Fitting a minibinder to a bacterial acyltransferase

How does a small protein grip a surface where oily side chains lie among charged ones? Covering hydrocarbon is usually favorable, but taking water away from a charge has a cost unless a partner replaces it. That is the problem at this site on the PEP-CTERM/exosortase system-associated acyltransferase from Betaproteobacteria.

The target sequence, possibly one domain of the protein: METTYFRFDEVKEGTPAYERYLAARHEVFCEELHRVDPTGLMASNGQAIETDRYDCHSRHFLATHKETGSVAGFARVILPSEMGLNVTPRYVIDDPLPYPGATADRIGEISRMAIAARYRRRHSDQGKPAHGDPESEMLRKPDGFRRHQPELVLGMYREIYRLCREVGIDYCVAAMDNLFSRTLTSLGFPFVAIGPVNEQVAPPRRVYLISATEMERSLGAREADVLRFMQAWKESGEAT

The starting binder, two helices and a tail loop: SFAEKFEEHFEKALQELREKFFPDKVEKAKEKAKEKGIELTQEEAEEIVDKQFENARSIFKLRGEVYID

This is the structural model for those sequences.
């Protein structure tokens, strides 16, 4: 699907777009964040890539900026399988869950989600500026890309929501920052904490669960324009 | 634009959480530092908590990384 400035595509193994997505994962999680060790694997074009054991049971999304063709973001939804979920070995998860219908076969996991606005942060050859000055000025300027940041985030959320409705995943889990999740909850994304904070990860996070049905109700009451945006794929399909 | 309105609502909601929980989070920051043998001034603890709220804002606004492991 598209927004004004971004295009959102599901990317399939064996395509050039999938290799771009894996290269973007390496750039963010291995090079920028140092959260995942480099795999040593290369794409067909020689770019370093990041993959893991969950990828073969997952659906993958790439957001690109339409005018430049640059990667703007990506996300993964791990589907139910015998492989299990990425959060299960890393987090304590409550039992029972707060919804009787939240069975293992109806729960997906959002993981490997990032927005790539900072990918082209200055690996500029001029070296890194001291703390402060130039990055603040660039971030404050009203660039086209930065003015459209909420559109990118909401577009990624819409792709995940559409997928979940298409494949019958009624619930998603994610390891999230507490303040971020609470803020989104007050806006109509009804995240429920389903485990304690894991203090062994940096930054500390816990697992949250969101019901697609409760999201529709809550957004409808609090952020109706956001819900209409999230469901816009239903109208596009009918119009065509 | 609905996305700009949603961003404004996000900022308001985050500010409301700050107003409600800032004192408690400051005391918790001092408590955690003391467990490590560090005595924070009030001002130092407030700065740590301010960075927590700025981080949540940065995740939403895409000024830094937004990622989910």
């Amino acid at each position: 699907m598209e927004t004004t400035y971004f295009r959102f595509d599901e990317v399939k193994e064996g395509t050039p777009a999938y290799e771009r997505y894996l290269a973007a994962r390496h750039e963010v999680f291995c090079e920028e964040l140092h959260r995942v060790d480099p795999t040593g694997l290369m794409a067909s074009n020689g770019q370093a890539i990041e993959t893991d054991r969950y990828d073969c049971h997952s659906r993958h999304f790439l957001a690109t900026h339409k005018e430049t063709g640059s990667v703007a973001g990506f996300a993964r939804v791990i589907l139910p399988s015998e492989m299990g979920l990425n959060v299960t070995p890393r987090y304590v998860i409550d039992d029972p869950l707060p919804y009787p219908g939240a069975t293992a076969d109806r729960i997906g996991e959002i993981s490997r989600m990032a927005i790539a606005a900072r990918y082209r942060r200055r690996h500029s050859d001029q070296g890194k500026p001291a703390h402060g000055d130039p990055e603040s000025e660039m971030l404050r300027k009203p660039d086209g890309f930065r003015r459209h940041q909420p559109e990118l985030v909401l577009g990624m959320y819409r792709e995940i929501y559409r997928l979940c409705r298409e494949v019958g995943i009624d619930y998603c889990v994610a390891a999230m920052d507490n303040l971020f999740s609470r803020t989104l909850t007050s806006l109509g994304f009804p995240f429920v904490a389903i485990g304690p904070v894991n203090e062994q990860v940096a930054p500390p996070r816990r697992v949250y669960l969101i019901s697609a049905t409760e999201m529709e109700r809550s957004l409808g009451a609090r952020e109706a324009d956001v819900l209409r945006f999230m469901q816009a794929w239903k109208e596009s399909g009918e119009a065509t | 634009s609905f996305a700009e309105k949603f961003e404004e609502h996000f900022e308001k909601a985050l500010q409301e959480l700050r107003e409600k929980f800032f004192p408690d989070k400051v005391e918790k920051a001092k408590e955690k530092a003391k467990e490590k043998g560090i005595e924070l001034t009030q001002e130092e603890a407030e700065e740590i908590v301010d960075k927590q709220f700025e981080n949540a804002r940065s995740i939403f606004k895409l000024r830094g990384e937004v990622y989910i492991d």

The binder has 69 residues, so higher numbers belong to the target, and lower ones are the binder's unless stated otherwise. All structures and binding changes here come from a model's predictions, not from measurements.

Q: What happens in round 1, with Phe6Leu in the first helix and Ile68Ala in the tail?

A: Predicted affinity falls. Phe6 sits among the target's Leu154, Leu187, Phe189, Glu223 and Val226, while Ile68 only grazes the surface around Ser111. The variant cannot be placed reliably. Leucine may underfill that mostly oily pocket, though the two mutations cannot be separated. The start remains the running best.

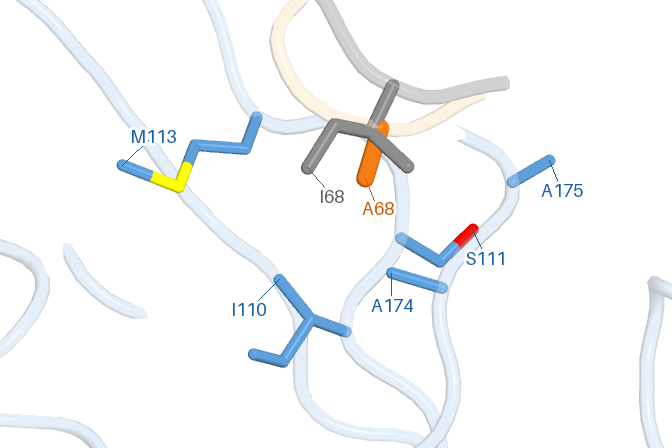
Ile68Ala near the target's Ile110, Ser111 and Ala175, with the old side chain gray, the new one orange and target residues blue. Only one of the repeated predictions is pictured each time, with dashes for its possible hydrogen bonds; the discussion ignores those that don't recur across predictions.

Q: How does Ile59Tyr, in the second helix, fare in round 2?

A: It scores below the start. Ile59 rests against the target's Asp177 and Phe180, and with tyrosine the model finds no dependable arrangement. The long ring may not fit a space that suits a compact, branched side chain.

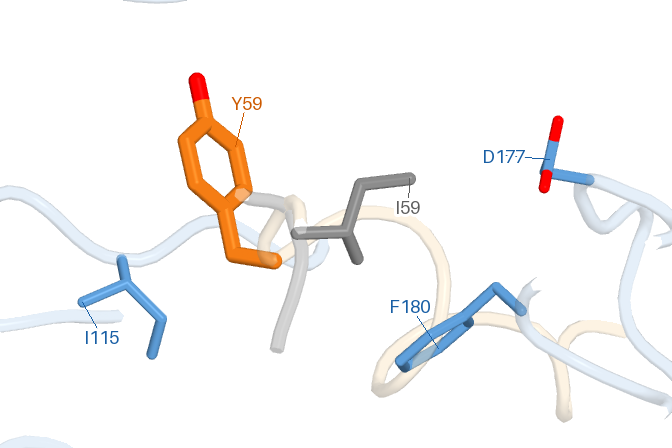
Ile59Tyr overlaid on the earlier pose, with the target's Ile115, Asp177 and Phe180.

Q: What does round 3 bring, pairing Phe2Leu in the first helix with Ile68Ala?

A: Predicted affinity rises sharply, and both mutations enter the running best. Phe2 lies against the target's Leu154 and Phe229, whereas leucine meets Asp225, Val226 and Phe229. Ala68 settles onto Ser111, while Leu62 leaves Ile115 and Val153. Smaller side chains may seat both ends better, but neither mutation can claim the gain alone.

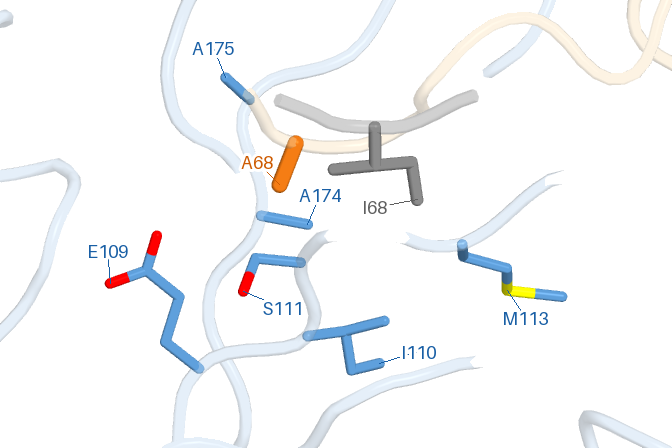
Ile68Ala beside the target's Ile110, Ser111 and Ala175.

Q: What about Leu2Ala with Ile59Leu in round 4?

A: This is expected to be a weaker binder and is set aside. Ala2 keeps the target's Asp225 but loses Val226 and Phe229. Leu59 retains isoleucine's partners, and Phe6 adds Leu184. Lost hydrophobic contact at position 2 is a plausible cause, although shape at 59 may also matter.

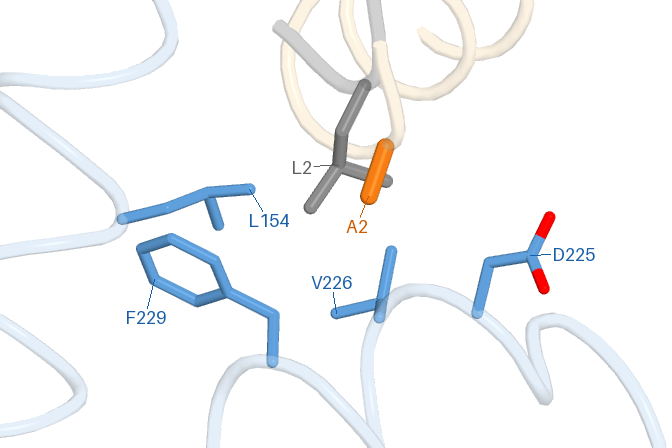
Leu2Ala with the target's Asp225, Val226 and Phe229.

Q: Round 5 combines Leu17His in the first helix with Phe53His and Glu54Asp in the second. What follows?

A: The variant scores far below the running best. Leu17 lies along the target's Arg182 and Thr183, Phe53 covers Leu179, and Glu54 just brushes His123. No trustworthy complex emerges afterward. The two polar histidines are probably poor substitutes for nonpolar packing.

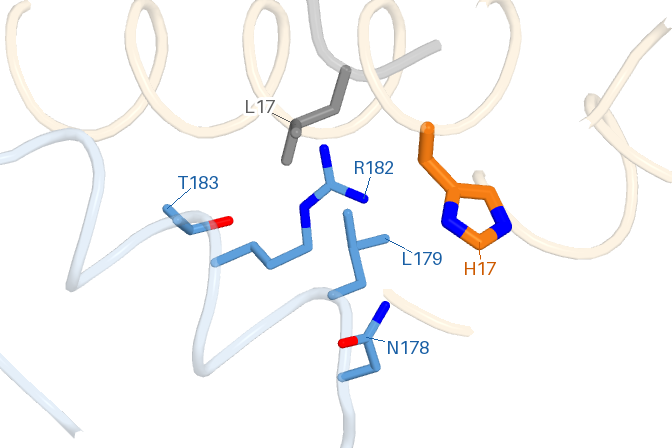
Leu17His near the target's Leu179, Arg182 and Thr183.

Q: Where do Leu2Val, Phe10Glu and Ala68Lys take round 6?

A: Predicted affinity falls steeply. In the first helix, Phe10 nestles among the target's Phe180, Thr183, Leu184 and Leu187, where burying a carboxylate should be costly. Valine also shortens the reach toward Phe229, and lysine may crowd Ser111. With the variant's placement uncertain, any of these could contribute.

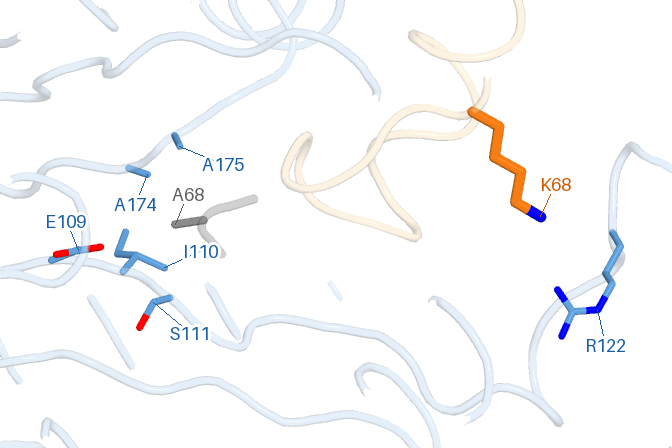
Ala68Lys overlaid on the earlier pose, near the target's Glu109, Ser111 and Ala175.

Q: What does Leu62Tyr, in the second helix, do in round 7?

A: It is expected to make a stronger binder and joins the running best. Leu62 touches the target's Arg120 and Arg121, with a backbone hydrogen bond to Arg120, whereas tyrosine only skims Ile115, Arg120 and Gln149. Those contacts do not explain the gain. It may come from hydrogen bonds appearing elsewhere: Asn55 to Asp177, Val66 to Met113 through their backbones, and Tyr67 to the target's Arg35.

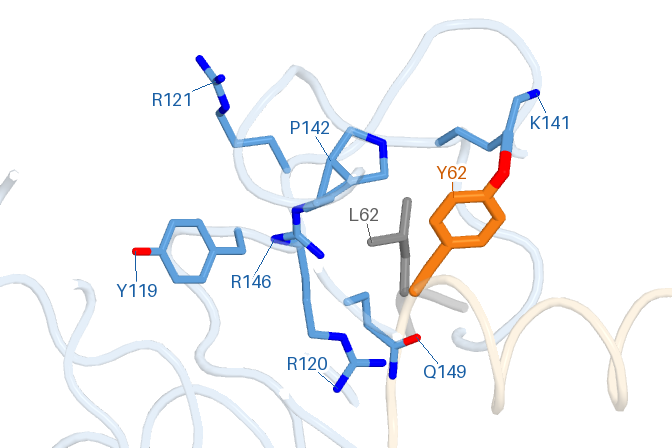
Leu62Tyr beside the target's Arg120, Arg121 and Gln149.

Q: And Ile59Asn in round 8?

A: It scores far below the running best. Asparagine still touches the target's Phe180 but loses Asp177, and Asn55 loses its hydrogen bond to that aspartate. An amide is close to isoleucine in size, yet probably pays to shed water beside an aromatic ring.

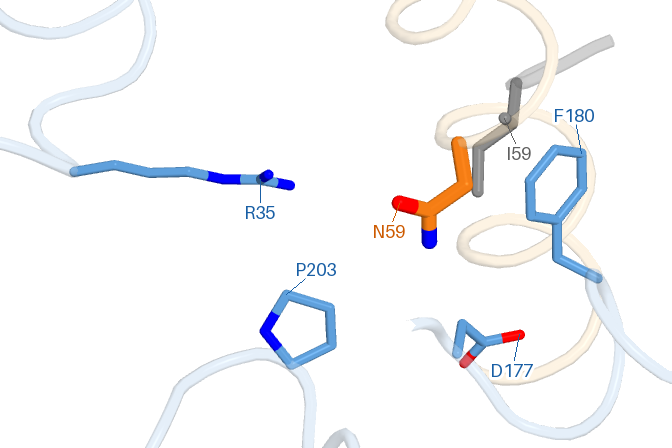
Ile59Asn with the target's Asp177 and Phe180.

Q: Round 9 puts Phe21Glu and Lys25Leu in the first helix. How does that compare?

A: Predicted affinity is essentially unchanged, and the running best stands. Position 21 trades packing against the target's Arg182 for a salt bridge, and Leu25 touches Leu179 more lightly than lysine does. Leu14 takes over from Leu17 on Thr183. Gains and losses may simply cancel.

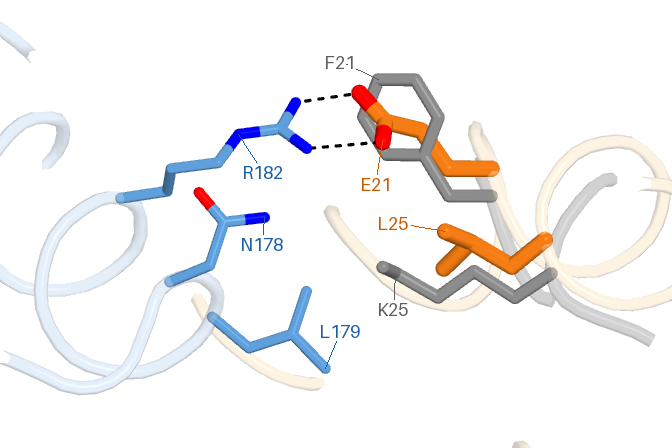
Phe21Glu and Lys25Leu near the target's Asn178, Leu179 and Arg182.

Q: What comes of Ile59Ala in round 10?

A: Predicted affinity falls. Alanine keeps the target's Phe180 but cannot reach Asp177, and the hydrogen bonds gained in round 7 disappear. The drop is milder than with asparagine, suggesting that too little hydrocarbon costs less here than misplaced polarity.

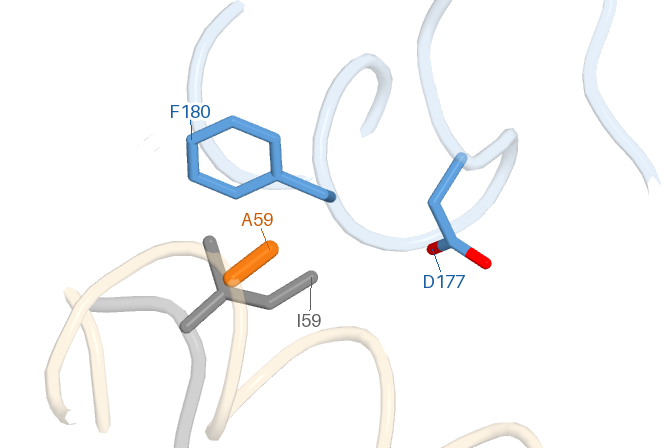
Ile59Ala beside the target's Asp177 and Phe180.

Q: How do Phe6Val and Arg63Asn, one in each helix, fare in round 11?

A: The result is expected to be a much weaker binder. Valine retains the target's Leu154 but gives up Leu187, Phe189 and Val226. Asn63 removes a positive charge near Arg120, yet loses the backbone hydrogen bond to Ile115. Any electrostatic relief seems outweighed by these losses.

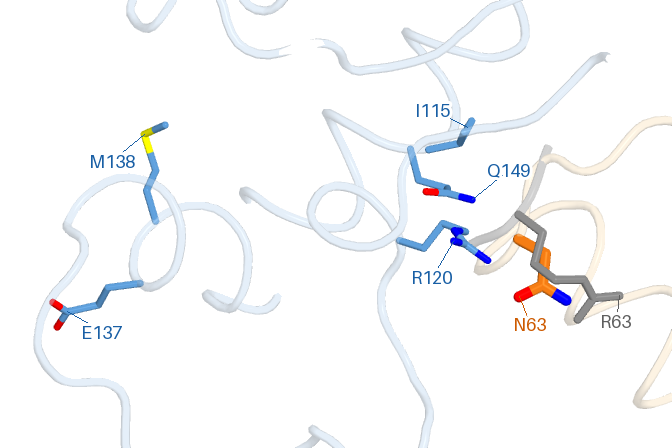
Arg63Asn near the target's Ile115, Arg120 and Gln149.

Q: Round 12 tries Phe60Ile and Tyr62His in the second helix, with Asp69Asn at the tail's tip. What happens?

A: It scores far below the running best. The binder shifts, with Ile60 still on the target's Phe180 and His62 against Arg120 and His123. Neutral Asn69 loses aspartate's salt bridges to Arg90 and Arg112. That may loosen the tail, though the other mutations could share responsibility.

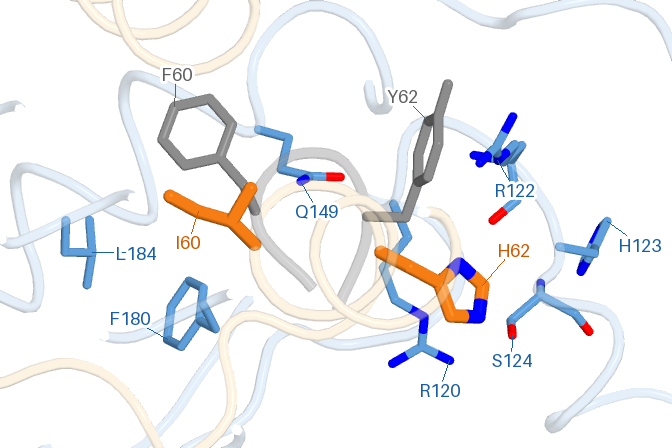
Tyr62His and Phe60Ile with the target's Arg120, His123, Gln149 and Phe180.

Q: What of Phe6Val, Leu14Phe and Phe21Leu, all in the first helix, in round 13?

A: Predicted affinity falls a long way. The rings facing the target's Leu154 pocket and Arg182 are gone, and a new one appears where Leu14 hardly reaches Thr183. No reliable complex is predicted, but bulk at 14 apparently cannot replace bulk removed elsewhere.

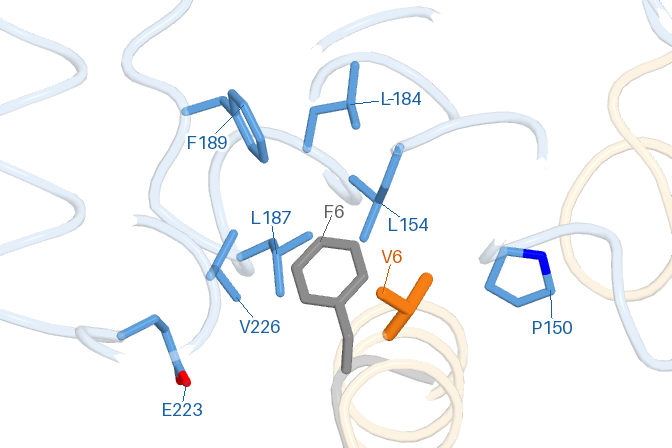
Phe6Val among the target's Leu154, Leu187, Phe189 and Val226.

Q: Round 14 changes both helices and the tail, with Glu7Met, Phe53Trp and Glu65Gly. Which way does it go?

A: This variant is expected to bind much more weakly. Glu7 contacts the target's Pro150, Phe53 meets Leu179, and Glu65 forms a salt bridge with the target's Arg35. The replacements' contacts are unresolved. Glycine removes that charge and adds flexibility, and tryptophan may be too large.

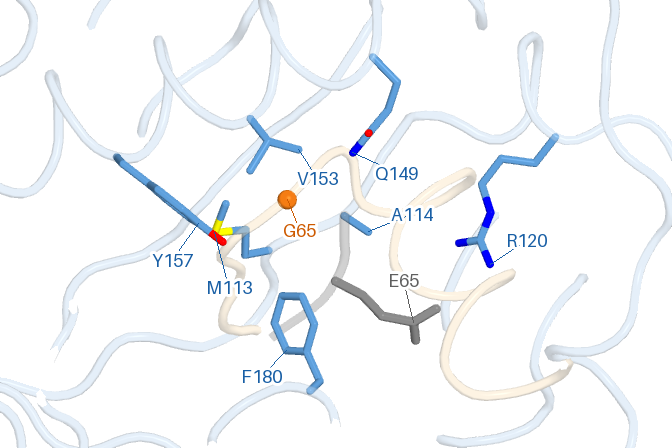
Glu65Gly overlaid on the earlier pose, near the target's Met113, Ala114 and Arg120.

Q: What follows from Phe6His, Lys51Arg and Phe60Gln in round 15?

A: Predicted affinity falls sharply. The binder moves, and neither His6 nor Gln60 holds a consistent contact, whereas the phenylalanines engage the target's Leu154 pocket and Phe180. Position 51, in the second helix, has no stable partner either way, so the two polar replacements are the likelier cause.

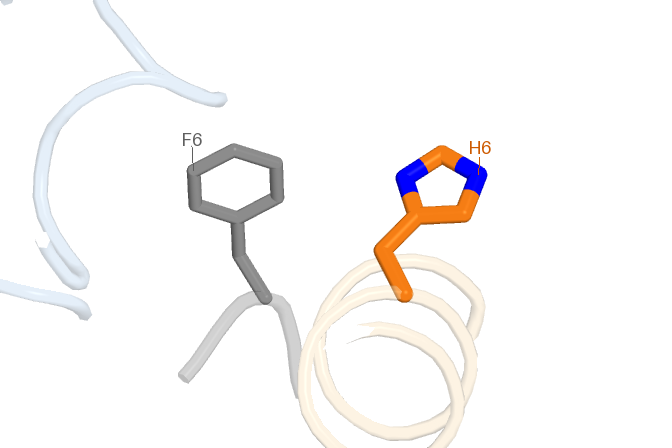
Phe6His, with the earlier binder overlaid on the variant's pose.

Q: How does round 16 turn out, with Lys25Leu, Gln52Met in the second helix and Tyr67Ser in the tail?

A: It scores above the running best and replaces it. Leu25 eases off the target's Leu179, while Met52 lies against it more fully than glutamine does. Position 67 leaves the target's Arg35 and Arg205, and serine hydrogen-bonds to the backbone of Ile110. Val66 gains Tyr157 but loses its backbone bond to Met113. Better cover for Leu179, a reseated tail, or both may explain the gain.

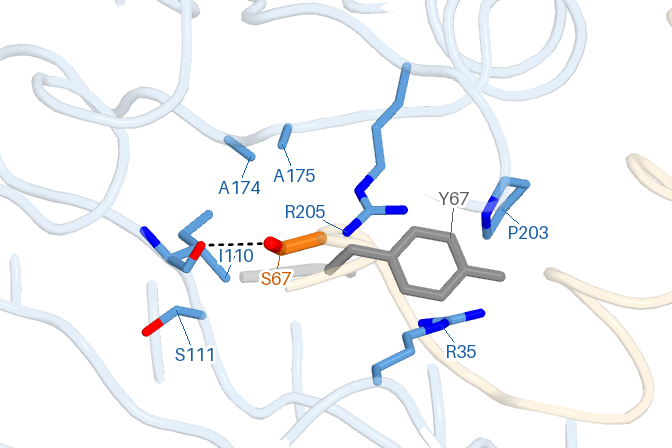
Tyr67Ser with the target's Arg35, Ile110 and Arg205.

Q: What do Lys5Tyr and Glu7Leu in the first helix, with Asn55Arg in the second, do in round 17?

A: The variant scores far below the running best. Tyr5 exchanges a salt bridge with the target's Asp225 for a hydrogen bond to Glu223, which His9 loses. Leu7 stays on Pro150, and Arg55 touches Pro203 instead of bonding to Asp177. The larger side chains seem to disrupt well-matched polar pairs.

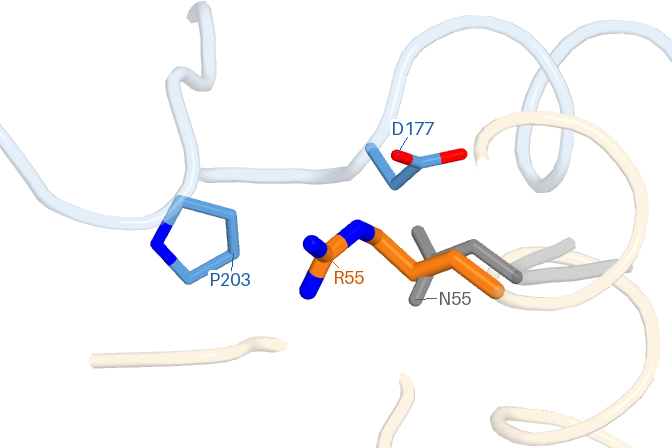
Asn55Arg near the target's Asp177 and Pro203.

The best design overall comes from round 16. It carries Phe2Leu, Lys25Leu, Gln52Met, Leu62Tyr, Tyr67Ser and Ile68Ala, and is expected to be a much stronger binder than the start, with a confidently modelled interface.

Its sequence: SLAEKFEEHFEKALQELREKFFPDLVEKAKEKAKEKGIELTQEEAEEIVDKMFENARSIFKYRGEVSAD

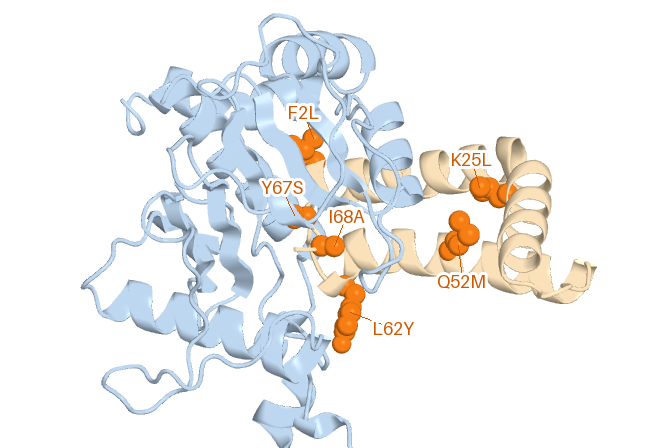
The whole final complex, with the target pale blue, the binder pale orange and side chains that differ from the start as orange spheres.

So what does this target want? The predictions favor a hydrophobic center: Phe6 among the target's Leu154, Leu187, Phe189 and Val226, with Phe10, Ile59 and Phe60 around Phe180. Leu2 extends this toward Phe229, Leu17 lies on Thr183, and Met52 and Phe53 cover Leu179. The cleanest evidence is at 59, where isoleucine scores above tyrosine, asparagine and alanine, each tried alone.

Around that center, they favor matched polar partners: Lys5 with Asp225, His9 with Glu223, Asn55 with Asp177, and acidic Glu65 and Asp69 with the target's Arg35 and Arg205. Tyrosine is preferred to leucine at 62, and small residues at 67 and 68 accompany a tail that hydrogen-bonds to the target's backbone. Positions 21 and 25 appear more tolerant.

The predictions argue against shrinking the central side chains or making them polar, putting a bulky ring at 59, and removing the tail's acids. Apart from positions 59 and 62, these preferences are inferred from mutations made together.